# Tuning a nanobody against NATD1

The nanobody covers a surface near the C-terminus of Protein NATD1 from Ornithodoros, where short helices, loops and a neighbouring strand present both charged side chains and small nonpolar patches.

Target sequence: MSAASRYSSQPFHVEHDEKNKEFFIRLGKDKAVLQYEVVNATTLDLVHTEVPESMRGQGIAKHLAKAAFDHLVERHLKGKLTCTYLAKYARESTNPEYAKHTFL

Starting nanobody: EVQLVESGGGVVQPGGSLRLSCAASGSTIRDAILAWYRQAPGKQRELVALISSGGNIDSADSVKGRFTISRVNAKDTVYLQMNSLRPEDTALYYCYMIVLRGGDYTEYWGQGTLVTVSS

Predicted starting complex, target first:
């Protein structure tokens, strides 16, 4: 049974806080984050992904990864994958644009 | 120098099968992303199937259930098994590879192998 097509709103809204250099999803009091550093004008270092235990098992880290990688592609940036979860995500991804915009 | 050489194309009747091969030289495919694209006369090149470096597969809806991409890293070779071929599968089939090097990437294309599905 597909859960996504039966709801009037998306369960996971990824926001990008450029000032604090993070992508995040907030569900009530809980917050899952993907944090990065700016290496230079064309390169980010994707450093850390953290999903609180209360939010685990719902694919939240994948949504954060997708948002960050889409941002790299859309803005013509490169992303160093210091975060090991994101390195795994990139290796498993079937989106060839992600490979072009990321590196270890 | 990295080269991709396709083989296995030919003329086949509808409902038939073909197996395309793409041999890479000058680079290992172990950490590469590999795909097959096709281009029919008068049409734009389109993705047929892709296999990630981690082994995950994505295929165009038009070929799902009929075509299977696979890779054998020890042979530096990627394959496309094509079953239940239809006339609309007639196209020049291209091998495609992305190799990651030192924070950058290089794309490689083969010359193509022709598949004709005709009664």
């Amino acid at each position: 049974m597909s859960a996504a097509s039966r709801y009037s709103s998306q369960p996971f809204h990824v926001e990008h806080d450029e000032k604090n250099k993070e992508f995040f999803i907030r569900l009530g009091k809980d917050k899952a984050v993907l944090q990065y550093e700016v290496v230079n004008a064309t390169t980010l270092d994707l450093v850390h992904t953290e999903v609180p235990e209360s939010m685990r098992g719902q694919g939240i880290a994948k949504h954060l990864a997708k948002a960050a990688f889409d941002h790299l592609v859309e803005r013509h940036l490169k992303g160093k994958l210091t975060c090991t979860y994101l390195a795994k995500y990139a290796r498993e991804s079937t989106n060839p644009e992600y490979a072009k915009h990321t590196f270890l | 120098e990295v080269q991709l050489v396709e083989s296995g194309g030919g003329v086949v009747q509808p409902g038939g099968s073909l197996r395309l091969s793409c041999a890479a030289s000058g680079s290992t495919i172990r950490d590469a992303i590999l795909a097959w694209y096709r281009q029919a006369p008068g049409k734009q090149r389109e993705l047929v199937a892709l296999i990630s470096s981690g082994g995950n597969i994505d295929s165009a809806d038009s070929v799902k259930g009929r075509f299977t991409i696979s890779r054998v890293n020890a042979k530096d070779t990627v394959y496309l098994q094509m079953n239940s071929l239809r006339p609309e599968d007639t196209a020049l089939y291209y091998c495609y590879m992305i190799v990651l090097r030192g924070g950058d990437y290089t794309e490689y294309w083969g010359q193509g192998t022709l598949v004709t599905v005709s009664s």

All structures and outcomes here are computed, not measured. Numbering is sequential along each chain rather than by an antibody scheme. Every mutation is in the nanobody, and each mutant is built on and compared with the running best, initially the starting design.

## Ile98Leu

Q: Ile98 in CDR3 rests against target Pro96 and Lys100. What does its isomer leucine do?

A: Predicted binding is much weaker, and no reliable binding mode emerges. Moving the side-chain branch may disturb the fit in this particular background.

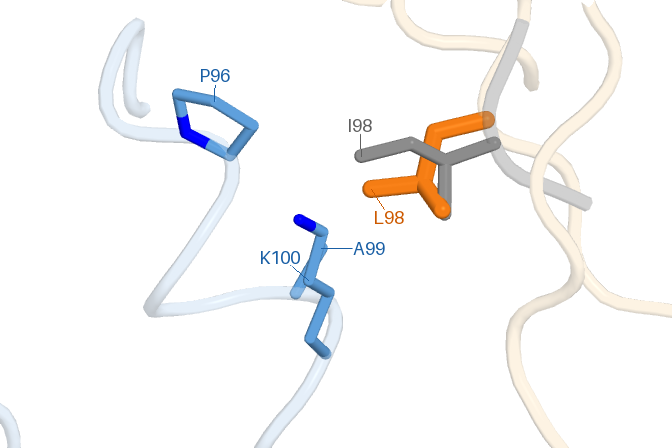
Ile98Leu beside target Pro96, Ala99 and Lys100, with the old side chain gray, the new one orange and target residues blue. Dashes in these pictures mark polar contacts in a single prediction; a bond that most other predictions lack is treated as absent in the text.

## Leu50His

Q: Leu50 in CDR2 lies on target Thr94 and Pro96. How does histidine fare?

A: It is a poorer predicted binder, with an uncertain placement. A flat, polar ring probably suits this patch less well than leucine.

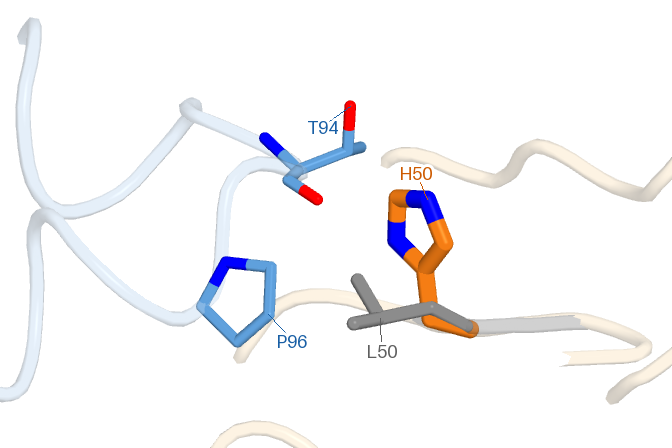
Leu50His overlaid on the earlier pose, near target Thr94 and Pro96.

## Leu50Tyr/Ile98Gln

Q: Both original residues contact target Pro96. What if they become tyrosine and glutamine?

A: The predicted effect is strongly negative, and the complex cannot be modelled with confidence. Added polarity around the proline may be responsible, but the mutations cannot be judged separately.

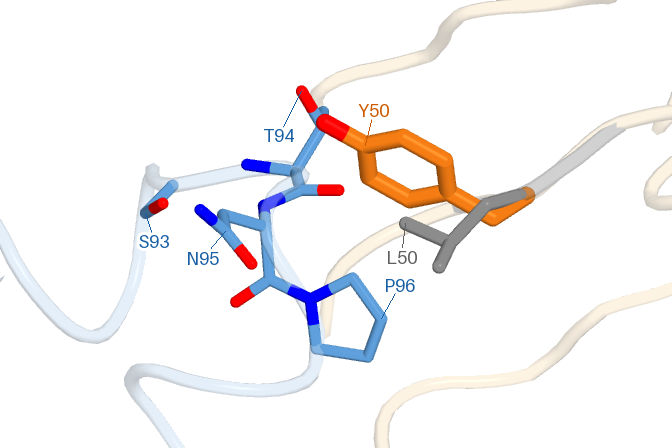
Leu50Tyr overlaid on the earlier pose, near target Ser93, Thr94, Asn95 and Pro96.

## Asn56His

Q: Asn56 in CDR2 leans on target Glu92 and hydrogen-bonds to its backbone. What happens with histidine?

A: Predicted affinity is lower, and no dependable pose appears. The ring may be unable to reproduce the amide's bonding geometry.

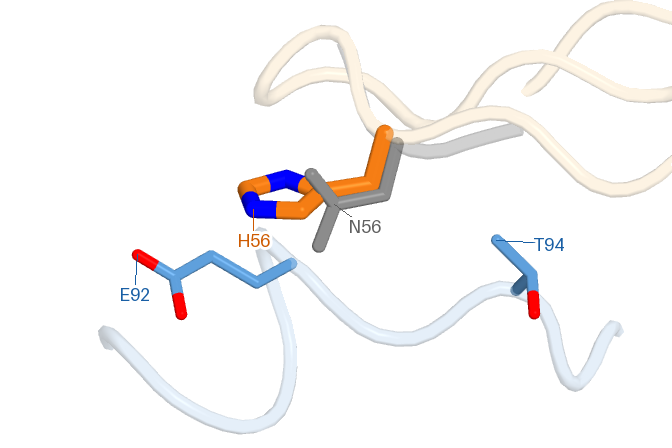
Asn56His near target Glu92 and Thr94.

## Gly103Thr

Q: Gly103 in CDR3 only grazes target Lys78 and Phe103. What does threonine change?

A: It is predicted to strengthen binding greatly and becomes the running best. Thr103 makes a backbone hydrogen bond with target Lys78 and nestles against target Phe103. Anchoring this loop apparently outweighs the loss of packing between nanobody Ser52 and target Glu92.

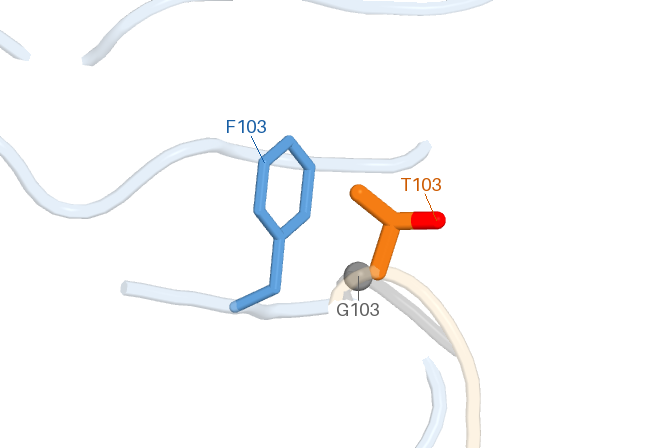
Gly103Thr beside target Phe103.

## Gly54Leu

Q: Gly54 in CDR2 forms a backbone-to-backbone hydrogen bond with target Arg91. What follows from leucine here?

A: The mutant is a poorer predicted binder. Leu54 contacts target Arg91 and Glu92, but the hydrogen bonds from nanobody positions 52, 53 and 54 to Arg91 disappear. A side chain probably obstructs the loop's close approach.

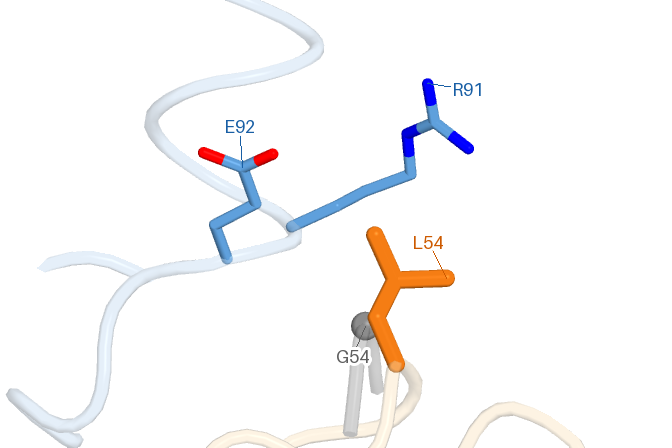
Gly54Leu beside target Arg91 and Glu92.

## Gly102Thr

Q: Gly102 in CDR3 brushes target Phe103. How does threonine do at this position?

A: The predicted effect is negative. Thr102 merely skims target Phe103 and Leu104, while nanobody Thr103 loses its hold on target Lys78 and Phe103. Despite some contacts gained elsewhere, this suggests that glycine helps position its neighbour.

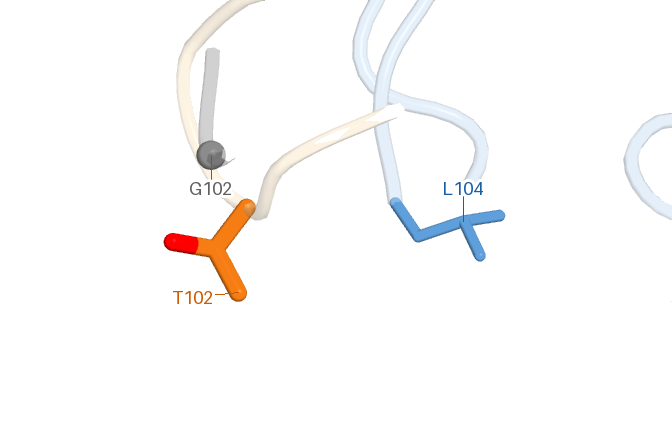
Gly102Thr near target Leu104.

## Asp104Trp

Q: Asp104 in CDR3 forms a salt bridge with target Lys78. What does tryptophan bring?

A: It is predicted to weaken binding. The large, neutral ring hardly meets the lysine, so the charge pair seems to be lost without compensation.

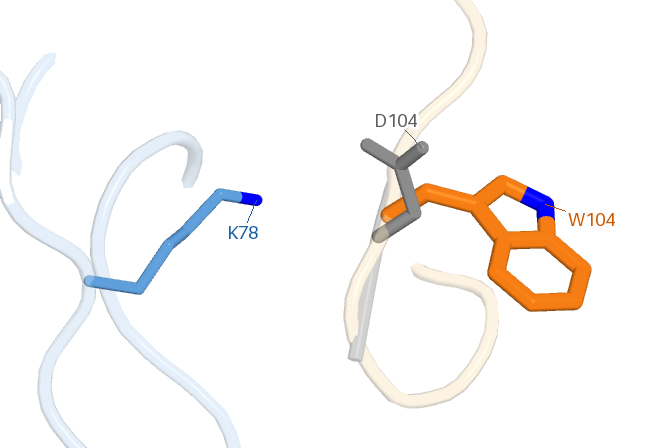
Asp104Trp near target Lys78.

## Ser52Glu

Q: Ser52 in CDR2 hydrogen-bonds to the backbone of target Arg91. What if it becomes glutamate?

A: Predicted affinity is far lower, with no trustworthy pose. Glutamate cannot donate a hydrogen bond as serine's hydroxyl does, and may be both crowded and repelled near target Glu92.

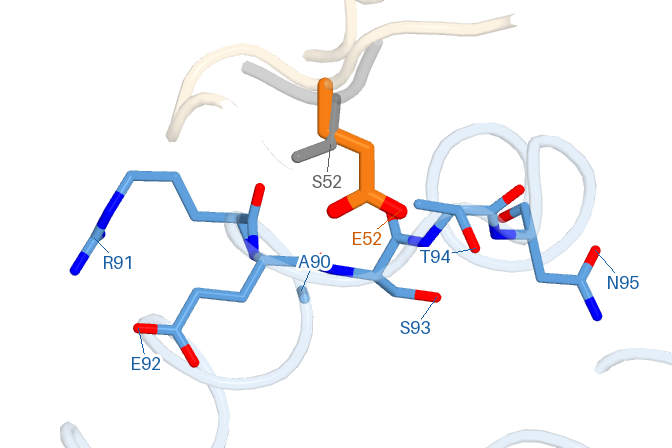
Ser52Glu overlaid on the earlier pose, near target residues Ala90 through Asn95.

## Tyr105Val

Q: Tyr105 in CDR3 lies against target Lys100. How does valine compare?

A: It makes a much poorer predicted binder, whose position on the target is unclear. Valine is probably too short to cover the lysine's hydrocarbon stem as an aromatic ring can.

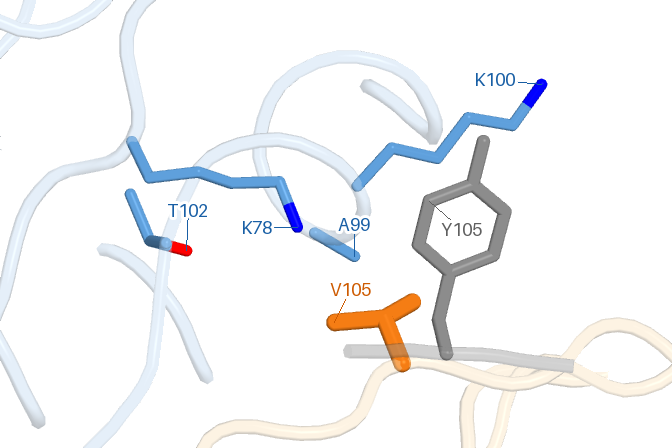
Tyr105Val near target Lys78, Ala99, Lys100 and Thr102.

## Gly54Asp

Q: Gly54 bonds to the backbone of target Arg91. What does a negatively charged aspartate do there?

A: The predicted effect is strongly negative, and no convincing complex forms in the model. Any attraction to the arginine seems insufficient: as with leucine, crowding is plausible, and target Glu92 may add repulsion.

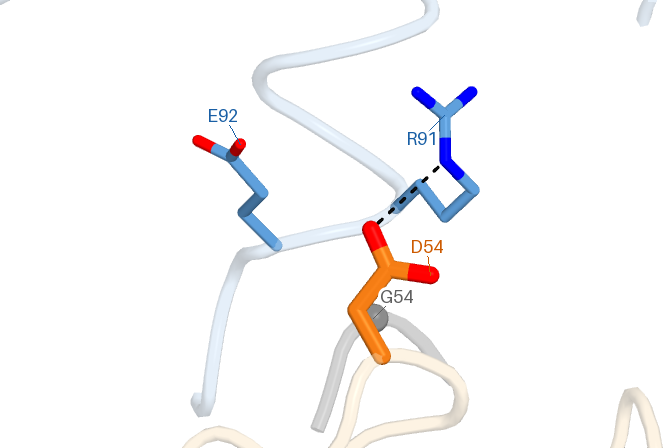
Gly54Asp near target Arg91 and Glu92.

## Leu50Met/Leu100Ile

Q: Leu50 contacts target Thr94 and Pro96, and Leu100 in CDR3 contacts target Ala99. What comes of methionine and isoleucine?

A: Together they are predicted to weaken binding sharply. Both keep their partners, and nanobody Ser52 and Glu107 even gain packing. The contacts do not explain the result, and neither mutation can be singled out.

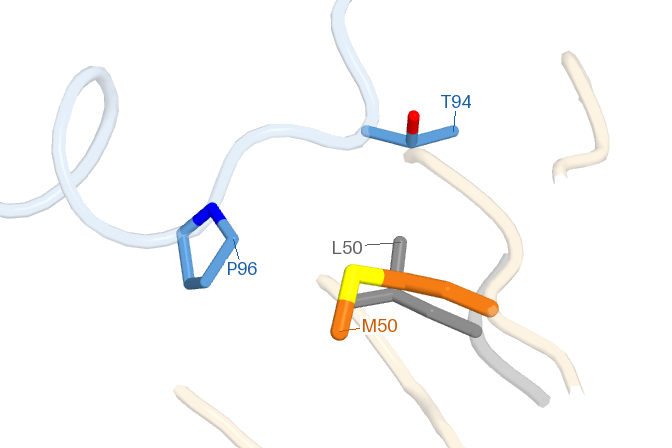
Leu50Met beside target Thr94 and Pro96.

## Ile33Leu/Ile98Leu

Q: Ile33 in CDR1 touches target Ala99, while Ile98 now rests on target Pro96. What if both become leucine?

A: Predicted affinity is essentially unchanged, and the running best stays. Leu33 contacts target Pro96 instead, and Leu98 spans target Pro96 and Lys100. The earlier penalty for Ile98Leu thus appears to depend on the surrounding sequence.

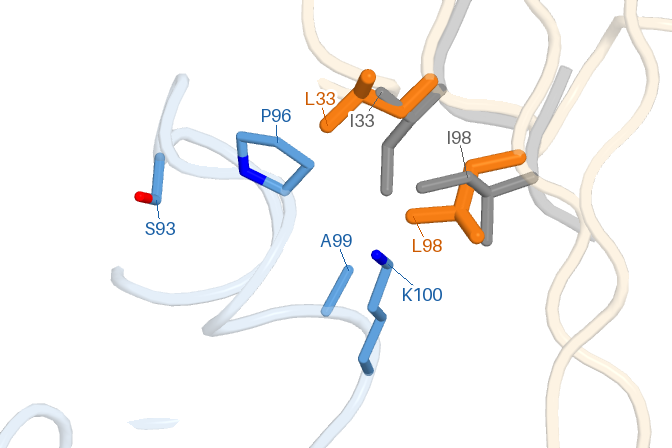
Ile33Leu/Ile98Leu near target Ser93, Pro96, Ala99 and Lys100.

## Ser53Ala

Q: Ser53 in CDR2 hydrogen-bonds to the backbone of target Arg91. What does removing its hydroxyl do?

A: The mutant is a better predicted binder and becomes the running best. Ala53 sits against Arg91 and bonds to it backbone to backbone. Nanobody Arg30 gains a backbone hydrogen bond with Arg91, and Ser52 regains packing on target Glu92. The smaller side chain may let the loop settle more snugly.

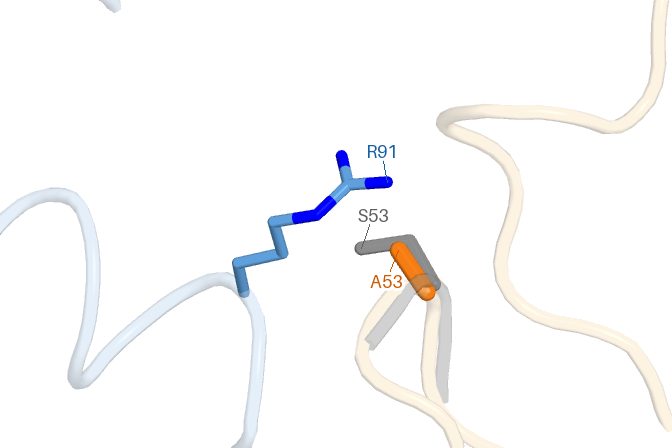
Ser53Ala beside target Arg91.

## Leu50Phe/Gly54Lys

Q: Leu50 covers target Thr94 and Pro96, and Gly54 bonds to target Arg91. How do phenylalanine and lysine fare?

A: Predicted affinity is much lower. The nanobody shifts, with Phe50 on target Thr94, Asn95 and Pro96, and Lys54 finding no stable partner. New contacts form around target Pro96 and Glu97, but nanobody Arg30, Asp31 and Ser52 lose their bonds to Arg91. That loss is the likely cost, though either mutation could cause it.

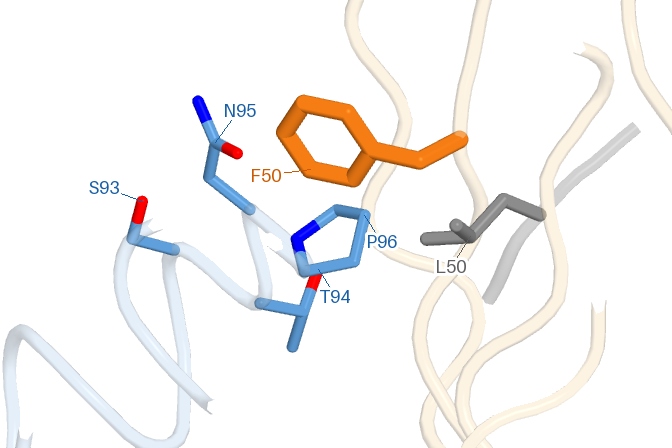
Leu50Phe near target Ser93, Thr94, Asn95 and Pro96.

## Asp58Lys/Ile98Leu

Q: Asp58 in CDR2 touches target Thr94, and Ile98 touches target Pro96. What do lysine and leucine do together?

A: The predicted effect is positive, and this becomes the running best. Lys58 keeps the Thr94 contact, Leu98 reaches both target Pro96 and Lys100, and nanobody Ile33 gains packing on Pro96. Fuller coverage of the proline or the charge reversal may help, but their shares are unknown.

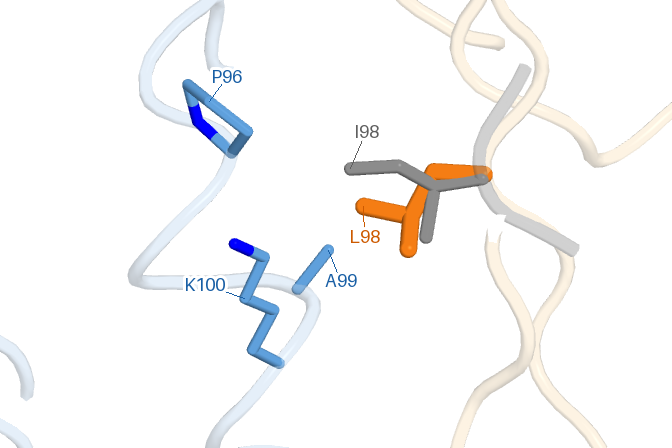
Ile98Leu beside target Pro96, Ala99 and Lys100.

## Ala53Ser/Gly54Leu

Q: Ala53 and Gly54 both bond to the backbone of target Arg91. What happens with serine and leucine?

A: The pair is predicted to weaken binding greatly. Ser53 scarcely reaches Arg91, and although Leu54 lies on target Arg91 and Glu92, nanobody Arg30 and Ser52 lose their hydrogen bonds to Arg91. This fits the earlier single mutants, which favored alanine at 53 and glycine at 54.

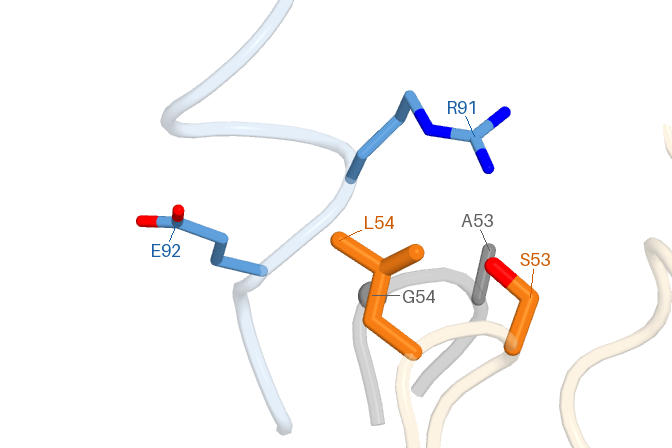
Ala53Ser/Gly54Leu near target Arg91 and Glu92.

## What the target wants

The best design overall is Ser53Ala/Asp58Lys/Ile98Leu/Gly103Thr, a far better predicted binder than the start, with a confidently modelled interface.

Final nanobody: EVQLVESGGGVVQPGGSLRLSCAASGSTIRDAILAWYRQAPGKQRELVALISAGGNIKSADSVKGRFTISRVNAKDTVYLQMNSLRPEDTALYYCYMLVLRGTDYTEYWGQGTLVTVSS

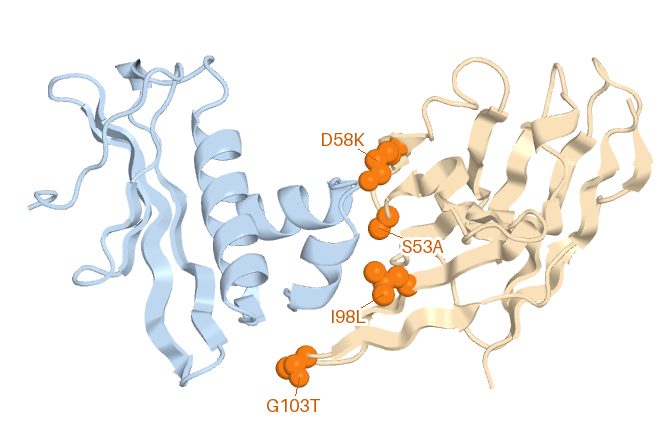
The final complex, with the target pale blue, the nanobody pale orange and side chains that differ from the start as orange spheres.

At target Arg91 and Glu92, the predictions favor a compact CDR2 that hydrogen-bonds to the backbone: Ser52, Ala53, Gly54 and Asn56. Nanobody Asp31 adds a salt bridge to Arg91.

Over target Thr94, Pro96 and Ala99, they favor aliphatic side chains at nanobody positions 33, 50, 98 and 100. Shape appears to matter: no mutant replacing Leu50 is predicted to bind as well, and Leu98 is carried forward only alongside Lys58.

In CDR3, they favor flexible Gly102, Thr103 against target Phe103, acidic Asp104 opposite target Lys78, and aromatic Tyr105 on target Lys100, which also pairs with nanobody Glu107.

The predictions argue against enlarging positions 52, 54 or 102, placing histidine at 50 or 56, shrinking Tyr105, or trading a salt bridge or backbone hydrogen bonds for extra bulk.